The target is the archaeal UPF0201 protein GKC02_04435, or possibly one domain of it.

Target sequence: MPQVTVRVSCFPTEDPEKVKQAILNIFPGSAFEKGETGYFAKTTSLERFKEVLRDLRILDTARTRLLKGREGNRTAFALNKQVAYVGKVSFVEERLALGSIDVVIDDVELGAVIDDIAPKTVDGEIP

Starting nanobody, numbered sequentially along the chain: QVQLVESGGGLVQPGRSLRLSCAASGYISDLQLMAWYRQAPGKQRELVASIFVEILPDYADSVKGRFTISRDNGKNTVYLQMNSLKPEDTAVYYCNVDDHGYWGQGTQVTVSS

Predicted structure:
Amino acid sequence: MPQVTVRVSCFPTEDPEKVKQAILNIFPGSAFEKGETGYFAKTTSLERFKEVLRDLRILDTARTRLLKGREGNRTAFALNKQVAYVGKVSFVEERLALGSIDVVIDDVELGAVIDDIAPKTVDGEIP
Amino acid sequence: QVQLVESGGGLVQPGRSLRLSCAASGYISDLQLMAWYRQAPGKQRELVASIFVEILPDYADSVKGRFTISRDNGKNTVYLQMNSLKPEDTAVYYCNVDDHGYWGQGTQVTVSS
């Protein structure tokens, strides 16, 4: 099973429940652990994340980011917090002033996991 | 419990470099976030750099482009390469793991002519 680990900062000006909800919109059922400056979250489910990528028709972008962030059996990427709060996905490369949702996916068969999340497309469609 | 030992500080001239090390030991099961903080006299401790799951670094604006955080893969050691040091970087530097409230004694960095 894939292991999904998430880290998000929660600044004093942010609503903690909204910050946690942003993660739950993409990774429902995540278990949270509060740190001094934010949250860690863990889940083994990628089903909602996969659905959102398909609904937004961004599989090629997602695949590029998952492959770019790959190191061995891990891949890492960052998501926009405000976009996640409205149930959508936007990948970020630059750190924003209020941080990002940082995600790491671990699996011994990561190649297959990446193919399942974001298969290659032809003319914007899965073959 | 986690034990944190910072090292590598010293007195250096402006424009020079230092490399800090932090060894984390004790009952460590899963270090996901490692970070460097600093505290100047009379000021609050501030985040300088962090690295998530060995591969996602983040930096305070005041040190971007000058400092580099790194971690040995699978090791409980985090480093901070500090280049182009300025007097404003003078502080005690502390490492932190998993955003917990545990702190070591730190290592003094002094940048002065």

Every structure and outcome here comes from a prediction model, and no binding has been measured.

## Design 1: Q32Y and D58Y

In the starting binder, Gln32 of CDR1 rests on the target's Thr5, and Asp58 of CDR2 forms a salt bridge with the target's Arg95. Both become tyrosine.

Computed binding goes up sharply, and this design becomes the current lead. Tyr32 keeps Thr5 and also reaches the target's Lys42 and Val104, while Tyr58 lies against Arg95 and Ala97. The broader ring surfaces probably outweigh the lost salt bridge, though neither mutation can be credited alone.

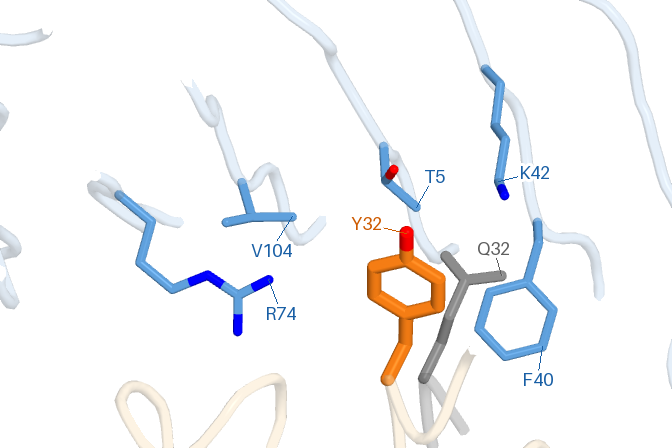
Q32Y near the target's Thr5, Lys42 and Val104, with the old side chain in gray, the new one in orange and target residues in blue. These views use one predicted model apiece and draw its polar contacts as dashes; a bond that most other predictions lack is treated as absent in the text.

## Design 2: P57T and D98G

The binder's Pro57, in CDR2, only grazes the target's Arg95, and Asp98 in CDR3 is similarly marginal at the target's Phe40.

The predicted loss is large. Both replacements remain peripheral, but the binder's Asp99 trades its packing on the target's Arg7 for Phe40 and drops a hydrogen bond to the Gly38 backbone. Removing a proline and adding a glycine both free the backbone, so looser loops may be responsible.

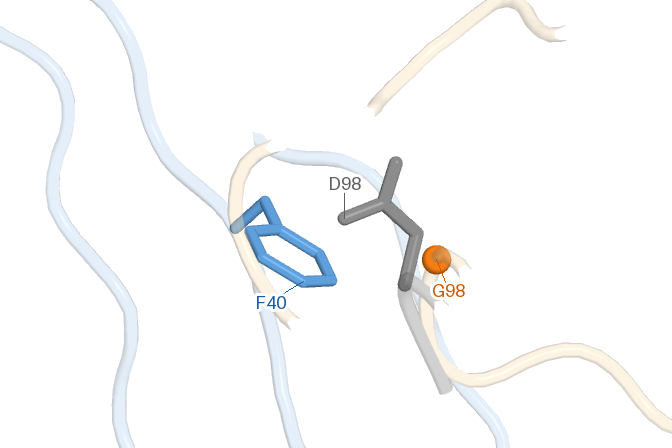
D98G beside the target's Phe40.

## Design 3: F52K and L56I

Both positions are in CDR2. Phe52 sits against the target's Arg7, Asp102, Val103 and Val104, and Leu56 covers Ala76, Phe77 and Asp102 nearby.

This design scores far below the current lead and has no reliable docking, so its contacts cannot be read. Lysine could in principle pair with Asp102, but it also brings positive charge toward Arg7 and gives up a ring suited to the valines. Isoleucine's earlier branching may also fit poorly.

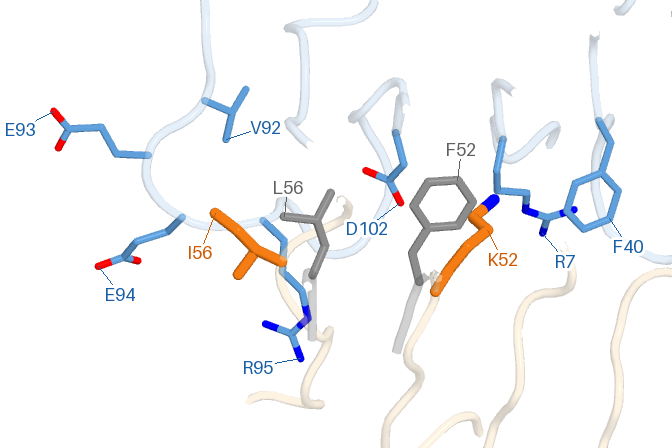
F52K and L56I laid onto the earlier design's pose, near the target's Arg7, Arg95 and Asp102.

## Design 4: Y58D and G101R

The binder's Tyr58, which packs against the target's Arg95 and Ala97, returns to aspartate. Gly101 in CDR3, at the fringe of the target's Glu36, becomes arginine.

Computed binding drops steeply, and the model cannot settle on a placement. Losing the ring may undo part of the earlier gain, but a long, charged side chain in place of glycine could equally disturb CDR3.

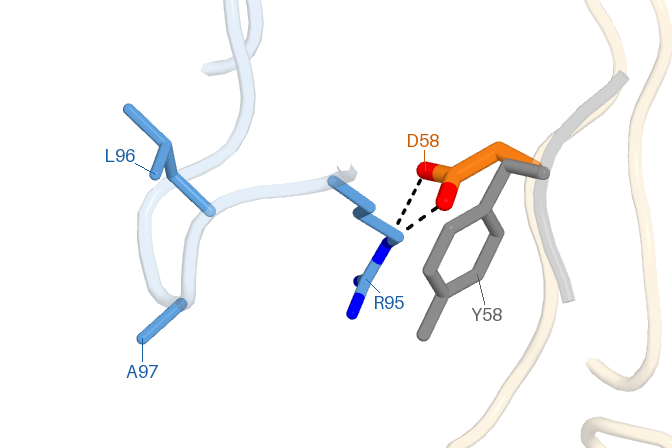
Y58D beside the target's Arg95, Leu96 and Ala97.

## Design 5: Y32R and L33F

In CDR1, Tyr32 touches the target's Thr5, Lys42 and Val104, and its neighbor Leu33 leans on the target's Arg7 and Phe40.

The pair is predicted to diminish binding greatly. Arg32 finds no lasting partner, while Phe33 keeps the same partners as leucine. Elsewhere, the binder's Val53 leaves the target's Arg74, Leu56 leaves Phe77, and Asp99 exchanges Arg7 for Phe40. Arginine is probably a poor match for a small, largely nonpolar patch beside Lys42.

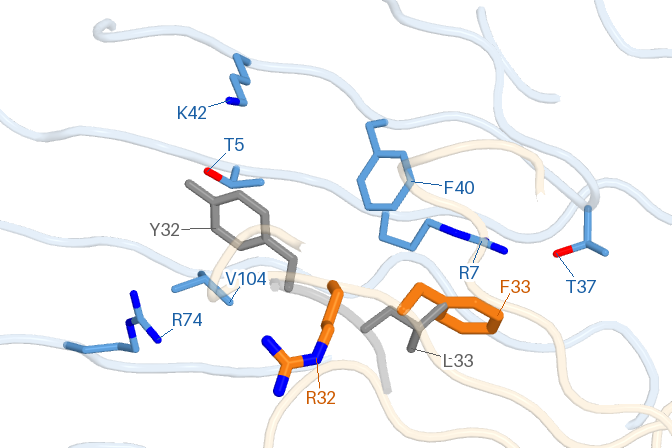
Y32R and L33F among the target's Thr5, Arg7, Phe40, Lys42 and Val104.

## Design 6: D30E and Y32F

Asp30 in CDR1 forms a salt bridge with the target's Lys42 and is lengthened to glutamate. Tyr32, on the target's Thr5, Lys42 and Val104, loses its hydroxyl.

The design scores above the current lead and replaces it, carrying Glu30, Phe32 and Tyr58 forward. Glu30 now pairs with the target's Arg74, despite coming close to the like-charged Asp106. Phe32 leaves Lys42 but keeps Thr5 and Val104. Longer reach and a fully nonpolar ring could each contribute.

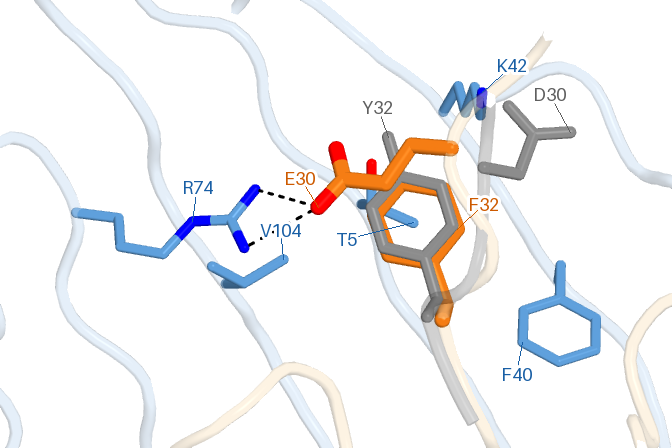
D30E and Y32F with the target's Thr5, Lys42, Arg74 and Val104.

## Design 7: Y58P and D98R

In the current lead, Tyr58 packs on the target's Arg95, and Asp98 just brushes the target's Phe40.

A large predicted loss follows, with no dependable model of the complex. Proline removes the aromatic surface and restricts the CDR2 backbone, while arginine reverses a charge on the loop near the target's Arg7. Either could be damaging.

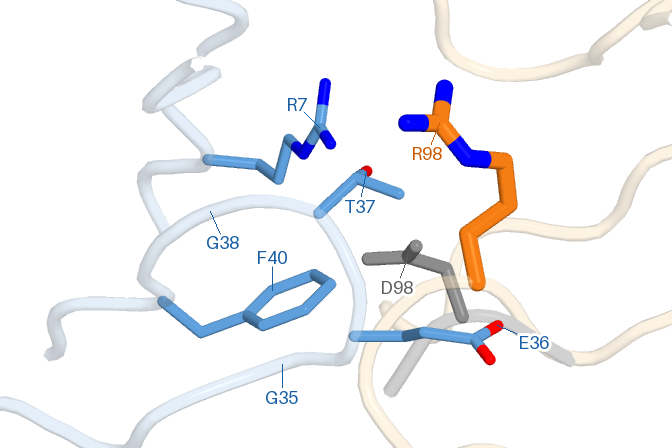
D98R laid onto the earlier design's pose, near the target's Arg7, Glu36 and Phe40.

## Design 8: F32Y and D98E

Phe32, on the target's Thr5 and Val104, regains its hydroxyl. Asp98, hardly in contact with the target's Phe40, grows to glutamate.

Computed binding goes down. Tyr32 adds the target's Phe40 and Lys42, and Glu98 hydrogen bonds to Thr37 and, backbone to backbone, to Glu36. However, the binder's Leu33 loses Phe40, and Leu56 exchanges the target's Asp102 for Arg95. The new contacts may not repay the disruption of existing packing.

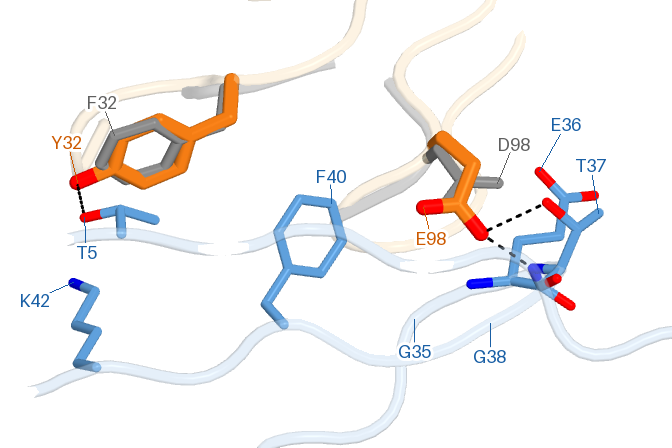
F32Y and D98E with the target's Thr5, Glu36, Thr37, Phe40 and Lys42.

## Design 9: E30Y and L56F

Glu30 pairs with the target's Arg74, near Asp106, and Leu56 lies over the target's Ala76, Phe77 and Asp102. Both become aromatic.

The result scores well below the current lead. Tyr30 turns to the target's Glu33, Phe40 and Lys42, hydrogen bonding to Glu33. Phe56 keeps Phe77 but otherwise moves to Ala78 and Arg95, and the binder's Ile55 loses the target's Glu71 and Arg74. The lost salt bridge and a ring too bulky for the leucine site are both plausible causes.

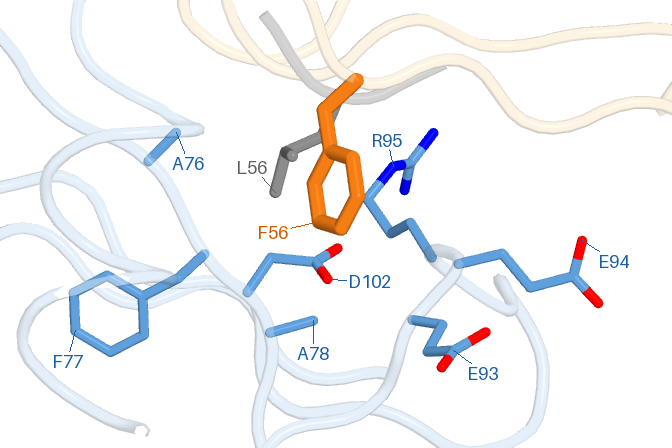
L56F near the target's Ala76, Phe77, Ala78, Arg95 and Asp102.

## Design 10: F32H and Y58W

Histidine replaces Phe32, which covers the target's Thr5 and Val104, and tryptophan replaces Tyr58 against the target's Arg95.

Computed binding falls a long way, and the binder shifts on the target. His32 touches only the target's Phe40, and Trp58 meets Glu94 and Arg95. The binder's Leu31 moves onto Thr5 and Phe40, while Leu33 loses Phe40 and Leu56 loses Asp102. A smaller, more polar ring may anchor CDR1 less well, although tryptophan could also drive the shift.

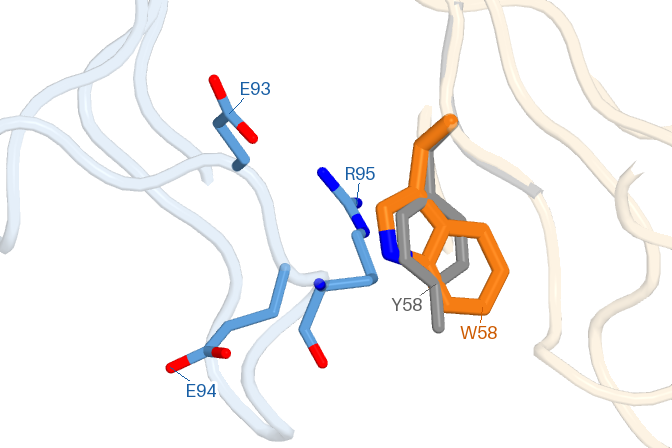
Y58W near the target's Glu93, Glu94 and Arg95, with the old binder laid onto the new pose.

## Design 11: F52M and N96G

Phe52 spans the target's Arg7, Asp102, Val103 and Val104. The binder's Asn96, at the base of CDR3, has no consistent contact with the target.

These mutations are predicted to diminish binding severely, leaving the docking uncertain. Methionine is hydrophobic but lacks a rigid, flat face, so this result and the lysine variant both suggest that the ring matters. Glycine may also destabilize CDR3.

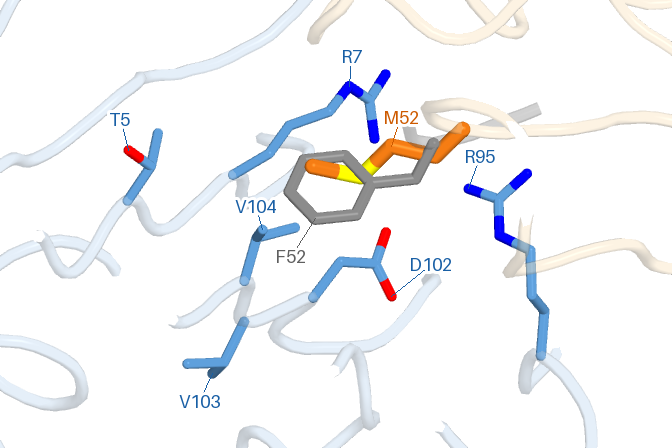
F52M near the target's Arg7, Asp102, Val103 and Val104.

## Design 12: L33I and I55V

Leu33 rests on the target's Arg7 and Phe40. Ile55 in CDR2 fits against the target's Gly69, Glu71, Arg74 and Ala76.

Conservative as the mutations are, the predicted loss is large, and no trustworthy pose emerges. Isoleucine moves the branch point toward the backbone and valine shortens the reach, so close shape matching may matter at one or both sites.

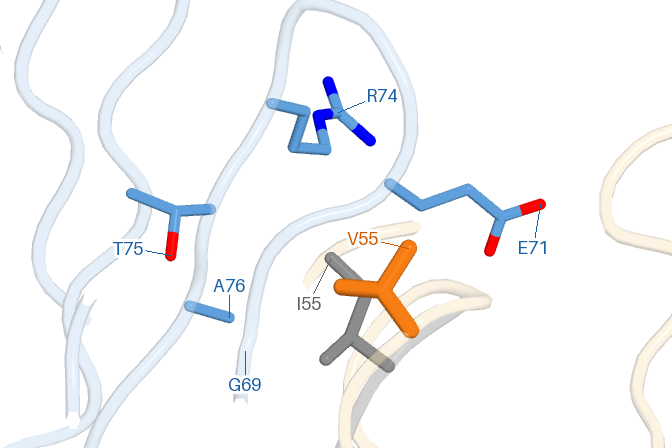
I55V beside the target's Gly69, Glu71, Arg74 and Ala76.

## Design 13: E30Q and D99I

Two acidic side chains become neutral: Glu30, paired with the target's Arg74, and Asp99, which in the current lead only skims the target's Gly35 and Phe40.

The design scores far below the current lead. Gln30 hydrogen bonds to the target's Lys42 instead, and Ile99 packs on Phe40. The binder's Leu33 loses Phe40, and Leu56 loses the target's Asp102. The missing salt bridge may be costly, and isoleucine may compete with Leu33 for the same ring.

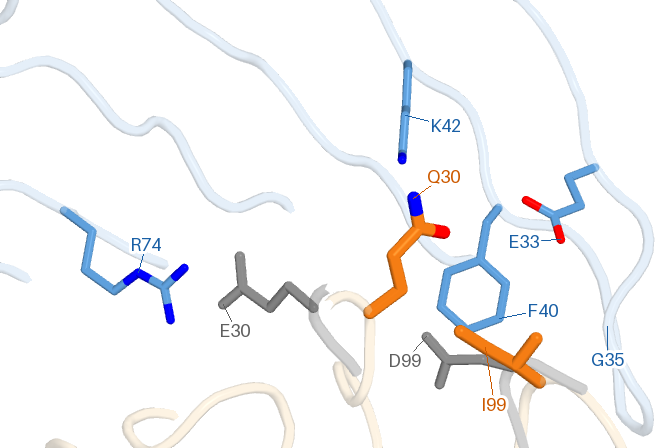
E30Q and D99I near the target's Gly35, Phe40, Lys42 and Arg74.

## Design 14: V53A and I55L

In CDR2, Val53 touches the target's Arg74 and Val104, and Ile55 touches the target's Gly69, Glu71, Arg74 and Ala76.

This is a predicted loss, though a more moderate one. Ala53 keeps both partners, Leu55 loses Gly69, and the binder's Glu30 no longer forms its salt bridge with Arg74. The original side chains may help hold that arginine in position.

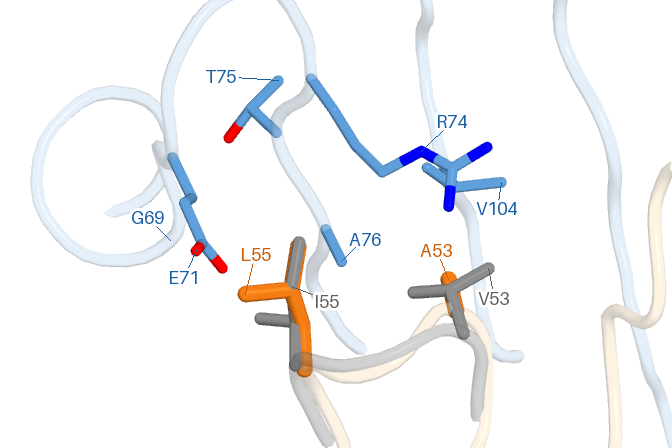
V53A and I55L around the target's Gly69, Glu71, Arg74, Ala76 and Val104.

## Design 15: S50W and Y58W

Ser50 in CDR2 hydrogen bonds to the target's Arg95, the residue on which Tyr58 packs. Both become tryptophan.

Computed binding is essentially unchanged, and the current lead stays. Trp50 reaches the target's Arg7 and Leu98, Trp58 covers Arg95 and Leu98, and the binder's Leu47 also meets Leu98. The extra packing may simply offset the lost hydrogen bond. Tryptophan can evidently be accommodated at position 58, which points suspicion toward histidine in design 10.

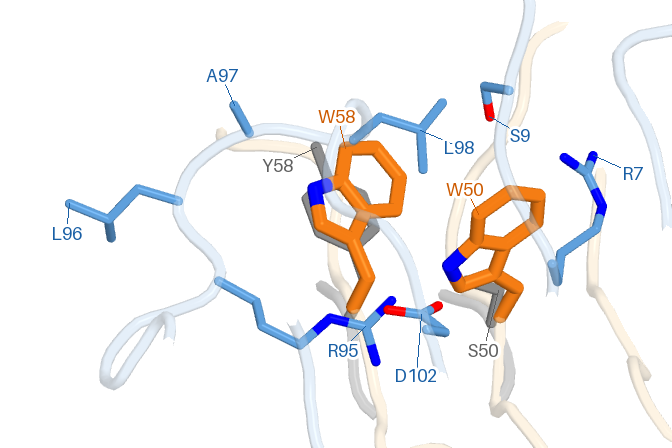
S50W and Y58W with the target's Arg7, Arg95 and Leu98.

## Design 16: F32Y and G101R

Phe32, against the target's Thr5 and Val104, becomes tyrosine, and Gly101, at the edge of the target's Glu36, becomes arginine.

Computed binding goes down sharply, and the binder repositions. Arg101 packs on the target's Glu36 and Thr37, and Tyr32 touches only Phe40. The binder's Leu33, Val53 and Leu56 lose Phe40, Val104 and Asp102, respectively. Tyr32 has been accommodated before without such a shift, so arginine is the likelier cause, though it is never tested alone.

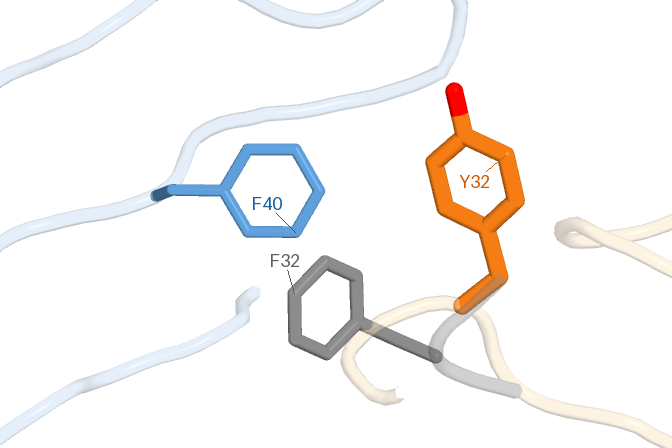
F32Y near the target's Phe40, with the old binder laid onto the new pose.

## What the target wants from a binder

The best overall is design 6, which carries D30E, Q32F and D58Y, scores far above the starting nanobody and has a confidently predicted interface.

Final sequence: QVQLVESGGGLVQPGRSLRLSCAASGYISELFLMAWYRQAPGKQRELVASIFVEILPYYADSVKGRFTISRDNGKNTVYLQMNSLKPEDTAVYYCNVDDHGYWGQGTQVTVSS

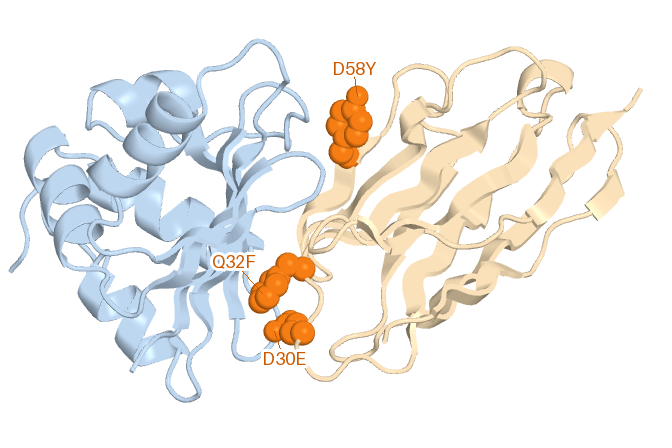
The final complex, with the target in pale blue, the binder in pale orange and side chains that differ from the start as orange spheres.

The predictions favor a binder that covers the target's exposed strands with closely fitted nonpolar side chains. CDR2 supplies most of them: Phe52 over the target's Arg7 and Asp102 to Val104, Val53 against Arg74 and Val104, Ile55 between Gly69 and Ala76, and Leu56 on Ala76, Phe77 and Asp102. In CDR1, the preference is for phenylalanine at position 32, on the target's Thr5 and Val104, and leucine at 33, on Arg7 and Phe40.

The target's arginines appear to want different partners. Arg74 takes salt bridges from the binder's Glu30 and Glu54, whereas Arg95 suits an aromatic ring at position 58, with a hydrogen bond from Ser50 in the best design.

The predictions argue against new positive charges at binder positions 32, 52, 98 and 101, against loosening the loop backbones, and against reshaping the fitted aliphatic residues. CDR3 makes little contact in the final model, yet every design that alters it scores lower. Because the mutations all come in pairs, these preferences are inferences from the pattern across designs.